The target was MESH1, a vertebrate guanosine-3',5'-bis(diphosphate) 3'-pyrophosphohydrolase. The site was a mostly helical surface where several leucines lay among charged and polar side chains, many of them lysines.

Target sequence: MGSEAAALLEAADFAAGKHKGQRRKDPEGTPFINHPIGVARILAHEAGVTDIVVLQAALLHDTVEDTDTTFSEIEERFGEEVRHVVEEVTDDKALPKMERKRLQIERAPGSSPRAKLVKLADKLYNLRDLNRCTPQG

The starting binder, a nanobody (VHH): QVQLQESGGGLVQPGGSLRLSCAASGDTDGLMLSGWYRQSPGKQRELVATIMPDGVTLHVYSVKGRFTISRENAKNAWYLQMNSLKPEDTGVYYCHAPDEEFPVSWGQGTQVTVSS

Modelled complex:
């Protein structure tokens, strides 16, 4: 019970440090850390996910992609299971954006159940952000 | 443009079941998330469940184990099987298919009433 709360806080603190100074590209310049926290919140609060590996991976899912964090660092701090999920959901930024989107579609059938949840929550968060204004019907 | 049409709502007793259907027509290429939302009286519209084309689903905690979202990619249709209905499930149910490139599209909604 208490160890799971500490584990979530450890992952959140790590991610906040790594994303320090980074901003979303929205007009308000929202601190980037709001994104991984929002993704984890969708899983934990809205969907009732209790799997600590999934929740930590959601908090950490952009650290390797968007910071100087390495997969080895993730494994040392959070274990092999968390590192594996983070690796499964991390894009190769050396590839063009359209190629990265194509690979996401091609690789989805082979993703672990844990990685699929993180990917779904990430997409849901991002699409909600794009759709903050209700369309005129 | 994408047009969405809900059907399957109605009046049911607590413990009953309903199956909602959403039919999408028009330019349905690129639909990534297909979902169901609901609006209870006096409350804001909230997510109920969503599904990706590969079949990965997410259900909100309050309906988990009772509702099941499914999708028929070939028909551009998705469904919500609602079992063990409770009075708190009462509301207007909307299907939704957000798109990265175009404005969000909503259907007109279908009324679900669980009478007790």
């Amino acid at each position: 019970m208490g160890s799971e709360a500490a584990a979530l806080l450890e992952a959140a603190d790590f991610a906040a440090g790594k994303h320090k100074g980074q901003r979303r590209k929205d007009p308000e310049g929202t601190p980037f850390i709001n994104h991984p926290i929002g993704v984890a919140r969708i899983l934990a609060h809205e969907a009732g996910v209790t799997d600590i590996v999934v929740l930590q991976a959601a908090l950490l899912h952009d650290t390797v992609e968007d910071t100087d964090t390495t997969f080895s660092e993730i494994e040392e701090r959070f274990g092999e299971e968390v590192r594996h999920v983070v690796e499964e959901v991390t894009d190769d930024k050396a590839l063009p954006k359209m190629e990265r989107k194509r690979l996401q579609i091609e690789r989805a059938p082979g993703s672990s159940p844990r990685a699929k949840l993180v990917k779904l929550a990430d997409k849901l968060y991002n699409l909600r952000d794009l759709n903050r204004c209700t369309p005129q019907g | 443009q994408v047009q969405l049409q809900e059907s399957g709502g109605g009046l049911v007793q607590p413990g009953g079941s309903l199956r909602l259907s959403c039919a999408a027509s028009g330019d349905t290429d690129g639909l990534m998330l297909s979902g169901w939302y609901r609006q209870s009286p006096g409350k804001q519209r909230e997510l109920v469940a969503t599904i990706m084309p590969d079949g990965v689903t997410l259900h909100v905690y309050s309906v988990k184990g009772r509702f099941t979202i499914s999708r028929e990619n070939a028909k551009n249709a998705w469904y919500l099987q609602m079992n063990s209905l409770k009075p708190e499930d009462t509301g207007v149910y909307y299907c939704h298919a957000p798109d990265e490139e175009f404005p969000v599209s909503w259907g007109q909604g279908t009324q679900v009433t669980v009478s007790s």

All structures and changes in binding described here came from computation, not from experiment. Residues were numbered sequentially along each chain, without an antibody numbering scheme.

In the starting model, binder L33 in CDR1 lay against target K123, L124 and L127. In CDR2, M52, V56 and L58 surrounded target L120. In CDR3, P98 and E100 met target L127, and E100 formed a salt bridge with target K123. Framework Y61 and K64 hydrogen-bonded to the target backbone at E46 and A47, respectively. Each candidate was built from and compared with the reference, meaning the best design so far. Mutations always refer to the binder.

The first candidate, P98R+V104F in CDR3, was strongly disfavored by the calculation. P98 had rested on target L127, while V104 only grazed target N131. The mutant could not be placed reliably on the target. A long, charged arginine may have been a poor substitute for a compact ring beside leucine.

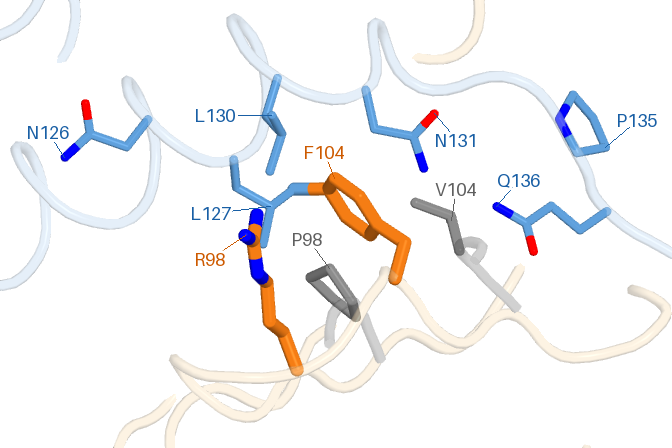
P98R+V104F near target L127 and N131, with old side chains in gray, new ones in orange and target residues in blue. The close-ups each come from a single predicted structure, whose polar contacts are dashed; the text follows the consensus of the predictions, so the two can differ.

V56I+T57S in CDR2 was predicted to be neutral and was not kept. I56 retained valine's contact with target K116 but lost L120, and position 57 stayed marginal. Binder M32 gained a contact with target I105, so small gains and losses may have cancelled.

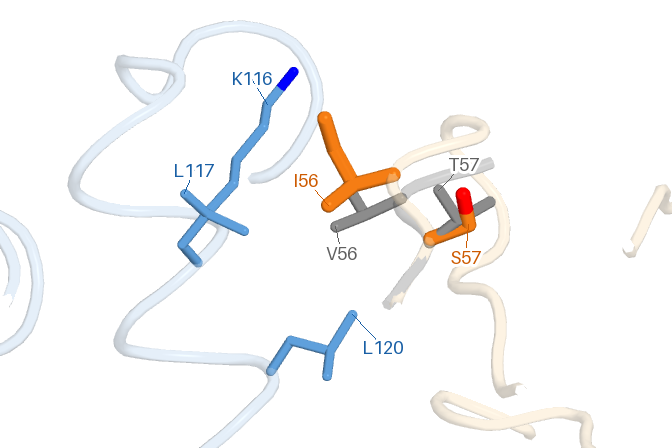
V56I+T57S beside target K116, L117 and L120.

L58Q+E100N was predicted to impair binding severely. L58 had covered target A47 and L120, E100 had paired with target K123, and no convincing binding mode remained. Either a polar amide on a nonpolar patch or the loss of a charge pair could have been responsible.

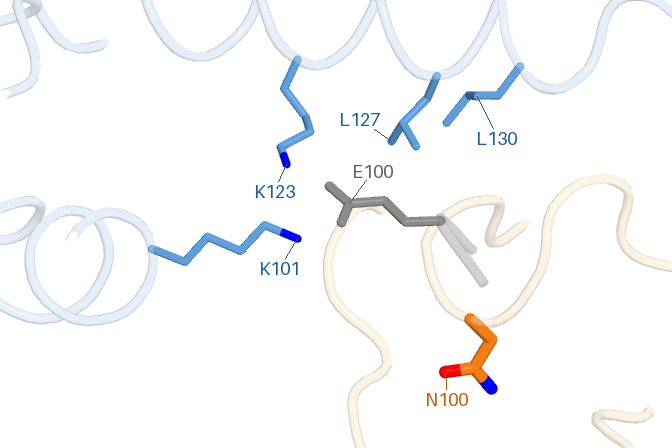
E100N overlaid on the reference pose, near target K123 and L127.

L33M+D54S was far inferior by the score, and its placement was uncertain. D54 in CDR2 had merely brushed target A108, whereas L33 had nestled against target K123, L124 and L127. Flexible methionine perhaps fitted there less well than branched leucine, although both are hydrophobic.

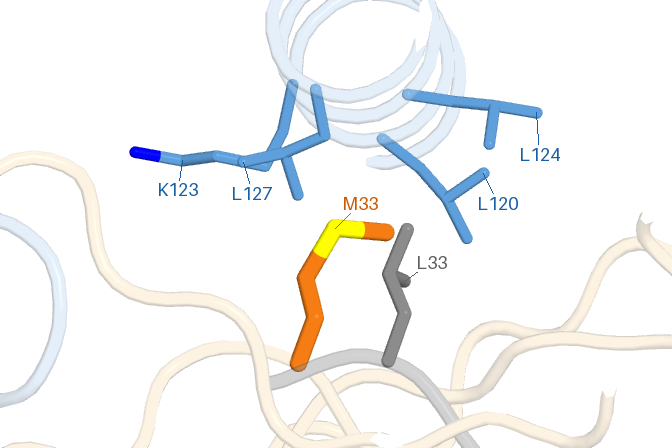
L33M among target L120, K123, L124 and L127.

The calculation disfavored L58Y+P98Y. Two aliphatic side chains, one on target A47 and L120 and the other on target L127, became large rings with polar tips. Crowding was a plausible cause, though there was no dependable model to confirm it.

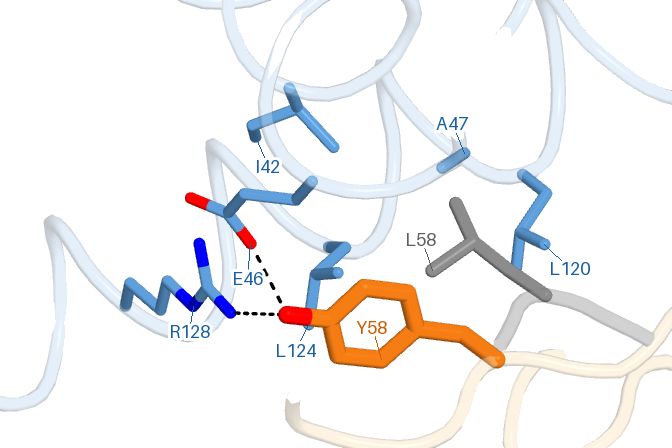
L58Y near target E46, A47, L120 and L124.

L58K+P98G was predicted to be highly deleterious and had no well-defined pose. Lysine would have brought charge to nonpolar target A47 and L120. Glycine removed the ring that had touched target L127 and probably loosened CDR3.

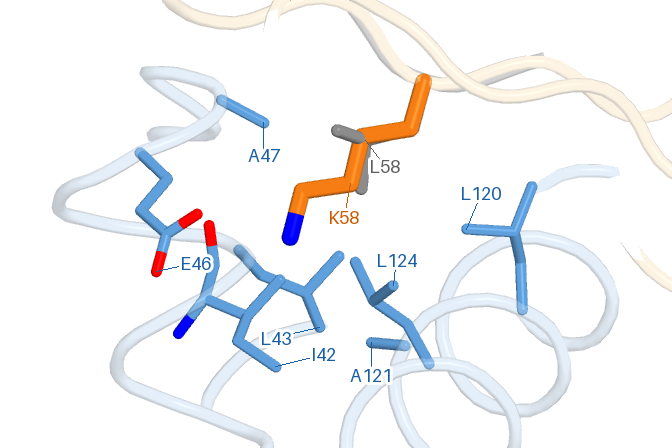
L58K overlaid on the reference pose, near target A47 and L120.

L33F+V104T was heavily disfavored by the calculation, and its contacts could not be assigned. Threonine resembles valine in size and replaced a residue that scarcely reached target N131. Suspicion therefore fell more on phenylalanine, which may have been too bulky for leucine's place against target K123, L124 and L127.

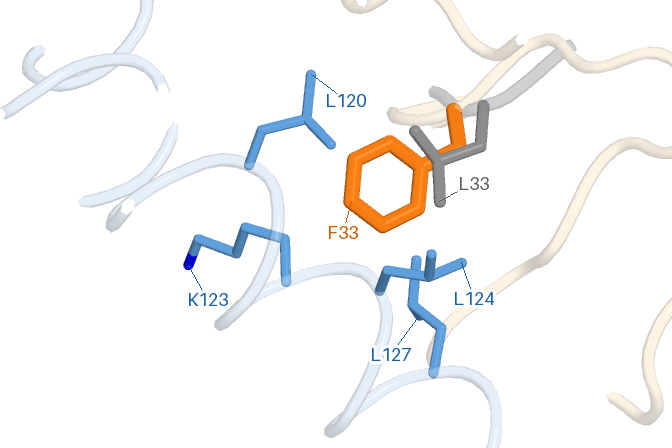
L33F facing target K123, L124 and L127.

M32R+T57V was predicted to impair binding. M32 in CDR1 had lightly touched target K123, and T57 had skimmed target L117 and L120. No reliable complex emerged, but repulsion between arginine and the nearby lysine was a reasonable inference.

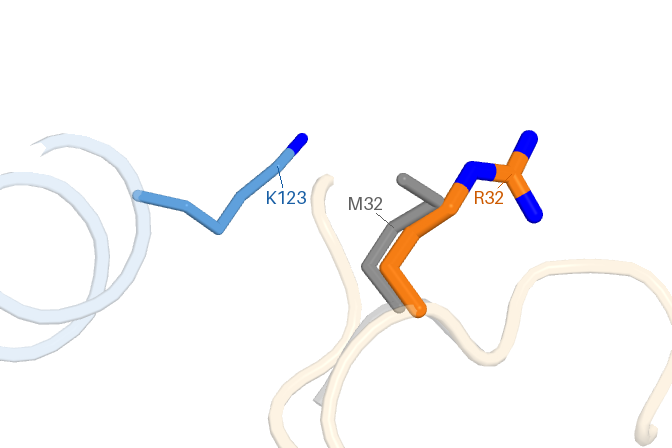
M32R next to target K123.

T50Y+P98N was inferior by the score and could not be positioned with confidence. T50 in CDR2 had only just reached target L120, which did not guarantee room for tyrosine. Asparagine may also have been too polar to replace proline against target L127.

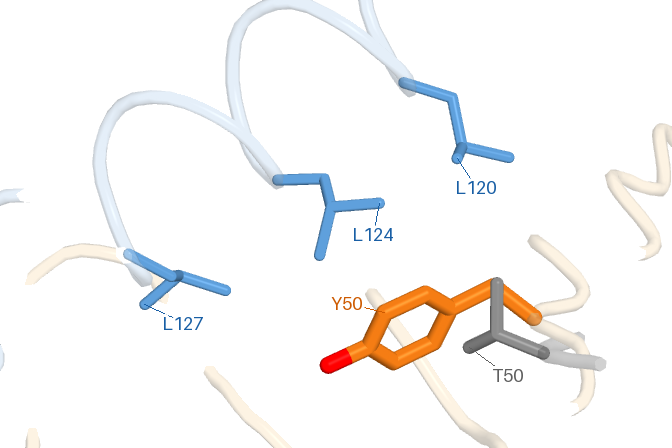
T50Y near target L120, L124 and L127.

L58F+P103R was predicted to be deleterious, again with an unresolved pose. Phenylalanine kept position 58 hydrophobic, so shape may also have mattered at target A47 and L120. P103 had no lasting target contact, but replacing it could have altered the conformation of CDR3.

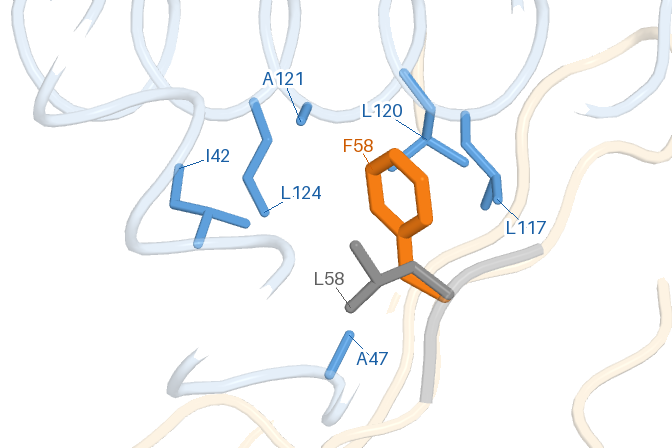
L58F overlaid on the reference pose, near target A47, L117 and L120.

The calculation neither favored nor disfavored V56F+D99F, so the starting design remained the reference. F56 kept the contacts with target K116 and L120 and added L117. Meanwhile, position 99 in CDR3 lost its faint contact with target L127, and binder L33 lost target L124. Extra packing in one place thus brought no net gain.

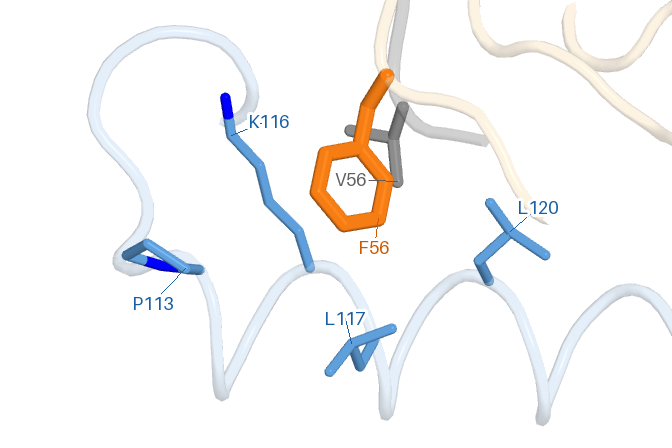
V56F beside target K116, L117 and L120.

M32D+V104E was predicted to improve binding and became the reference. Where methionine had made only glancing contact, D32 lay against target K123 and formed a salt bridge with it. Binder M52 also reached that lysine, while binder E100 gave up its bridge to it. E104, like valine, hardly touched target N131. Together with the earlier arginine result, this suggested that position 32 suited a negative charge, although neither mutation was tested alone.

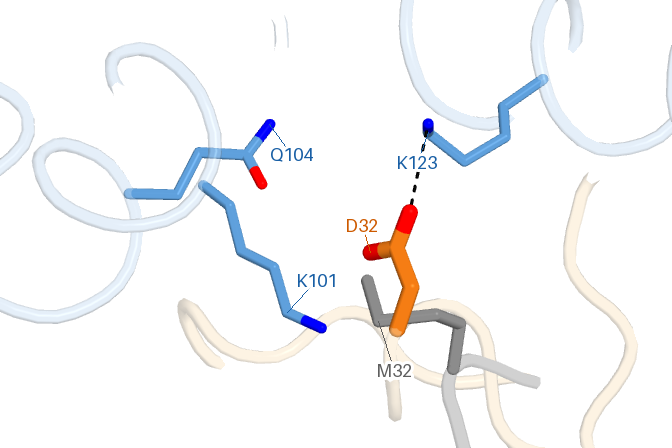
M32D with target K101, Q104 and K123.

D54H+V56Y was much inferior to the new reference by the score. D54 had come to rest on target Q104, but H54 made no persistent contact. Y56 kept target K116 and lost L120. Since phenylalanine had been tolerated at position 56 in the earlier background, the tyrosine hydroxyl or the loss of aspartate seemed a likelier cause than size alone.

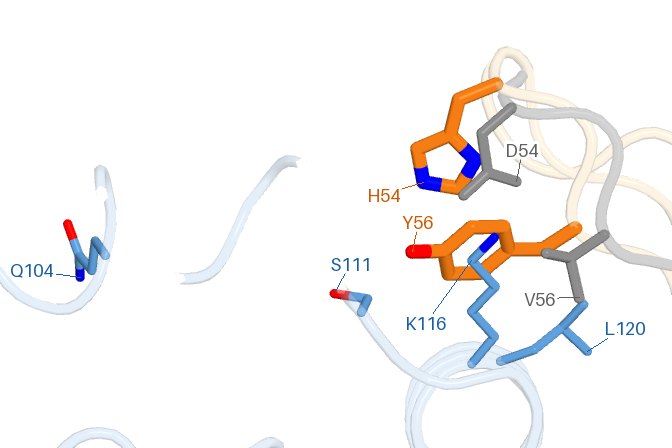
D54H+V56Y near target Q104, K116 and L120.

G30I+L58P was predicted to weaken binding greatly, leaving no trustworthy pose. The backbone of G30 in CDR1 had hydrogen-bonded to target K101, in a geometry that isoleucine might not allow. Proline removed leucine's reach toward target A47 and L120 and could have distorted the binder's strand.

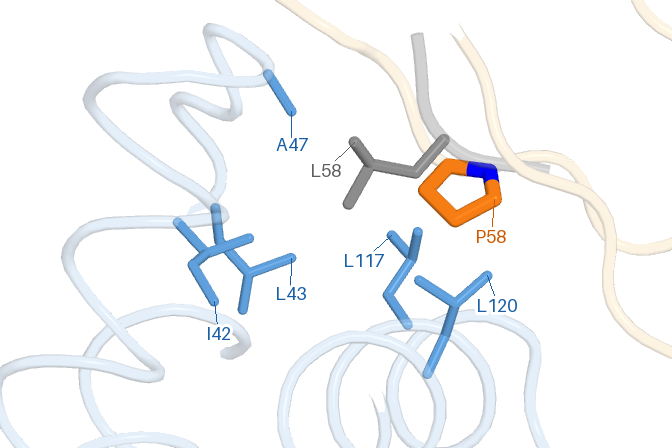
L58P overlaid on the reference pose, near target A47 and L120.

The calculation strongly disfavored V56I+L58N and settled on no clear arrangement. Both original residues had touched target L120. Because V56I had appeared in a neutral candidate, the shorter-reaching, polar asparagine at position 58 was the more probable cause.

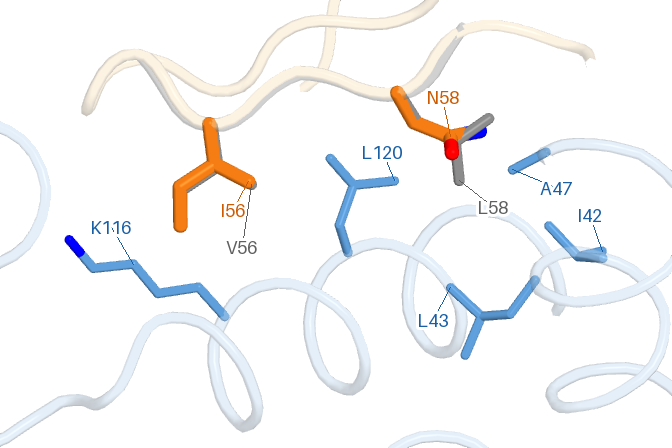
V56I+L58N overlaid on the reference pose, near target A47, K116 and L120.

V56G+F102Y was superior by the score and was carried forward along with M32D+V104E. Glycine gave up most of valine's contact with target K116 and L120, and binder V60 lost target E46. In exchange, binder P53 met target K101, while binder D54 gained a backbone hydrogen bond to target K116 and a salt bridge with target K119. Glycine may have let CDR2 settle differently. Position 102 in CDR3 made no stable contact before or after, though an indirect contribution could not be excluded.

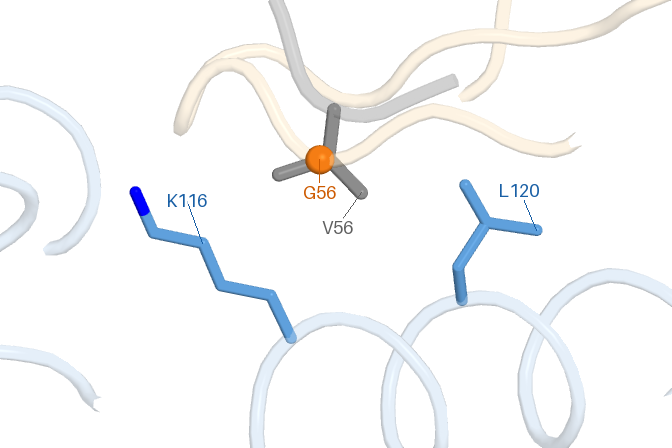
V56G beside target K116 and L120.

D29T+L33V was predicted to be strongly deleterious. V33 kept target K123 and L127 but no longer reached L124, and T29 in CDR1 lost aspartate's slight contact with target K101. Binder P53 also left that lysine. Binder D54 gained target A108 but lost Q104 and the hydrogen bond to K116. A shorter side chain at position 33, or one fewer acid, may have shifted the interface.

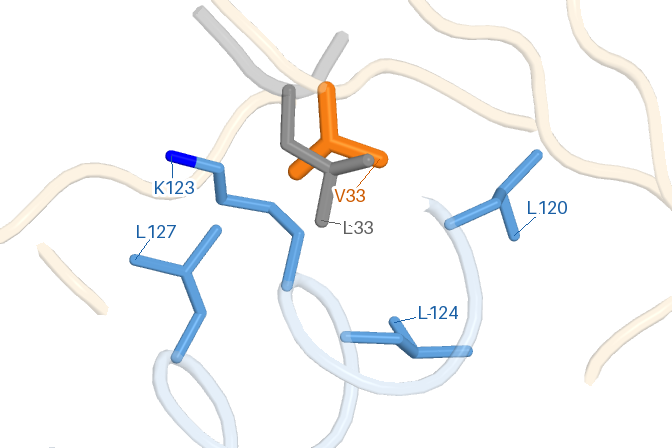
L33V among target L120, K123, L124 and L127.

E100H+E104P was disfavored by the calculation. In the reference, E100 had formed a salt bridge with target K97 and touched L130, while E104 had hydrogen-bonded to target N131. H100 merely leaned on target K97, and P104 grazed target N131 and Q136. Elsewhere, binder P53 lost target K101 and binder D54 lost its bridge to target K119. Binder L33 gained target L120, and binder R71 moved away from the like charge of target K101, but these changes apparently did not offset the lost polar interactions.

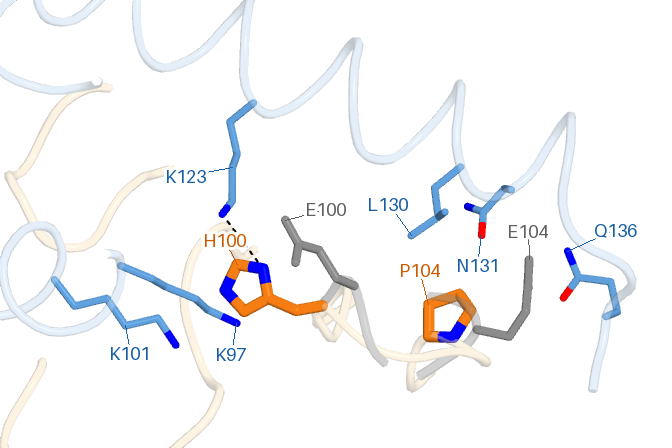
E100H+E104P near target K97, L130, N131 and Q136.

The best design overall was M32D+V56G+F102Y+V104E. It was far superior to the start by the score, and its interface was predicted with moderate confidence.

Final sequence: QVQLQESGGGLVQPGGSLRLSCAASGDTDGLDLSGWYRQSPGKQRELVATIMPDGGTLHVYSVKGRFTISRENAKNAWYLQMNSLKPEDTGVYYCHAPDEEYPESWGQGTQVTVSS

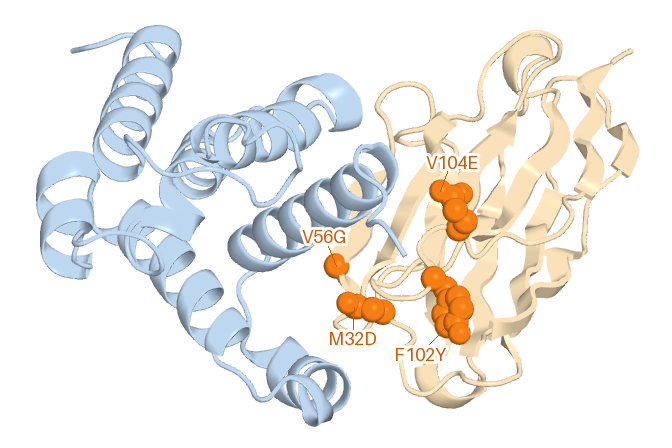
The final complex, with the target in pale blue, the binder in pale orange and the side chains that differ from the start as orange spheres.

The predictions favored a closely fitted nonpolar center: binder L33 on target K123, L124 and L127, binder M52 and L58 around target L120, and binder P98 on target L127. Every candidate that replaced L33, L58 or P98 was disfavored, even with another hydrophobic residue, although each also carried a second mutation. Framework Y61 and K64 kept their hydrogen bonds to the target backbone but were never varied.

Around that center, the models favored acids facing lysines, pairing binder D32, D54 and E100 with target K123, K119 and K97, respectively, while binder E104 hydrogen-bonded to target N131. Binder position 56 tolerated several sizes, and the best design had glycine there. The predictions argued against reshaping the central side chains, adding positive charge near this lysine-rich surface, or removing the acids that complemented it.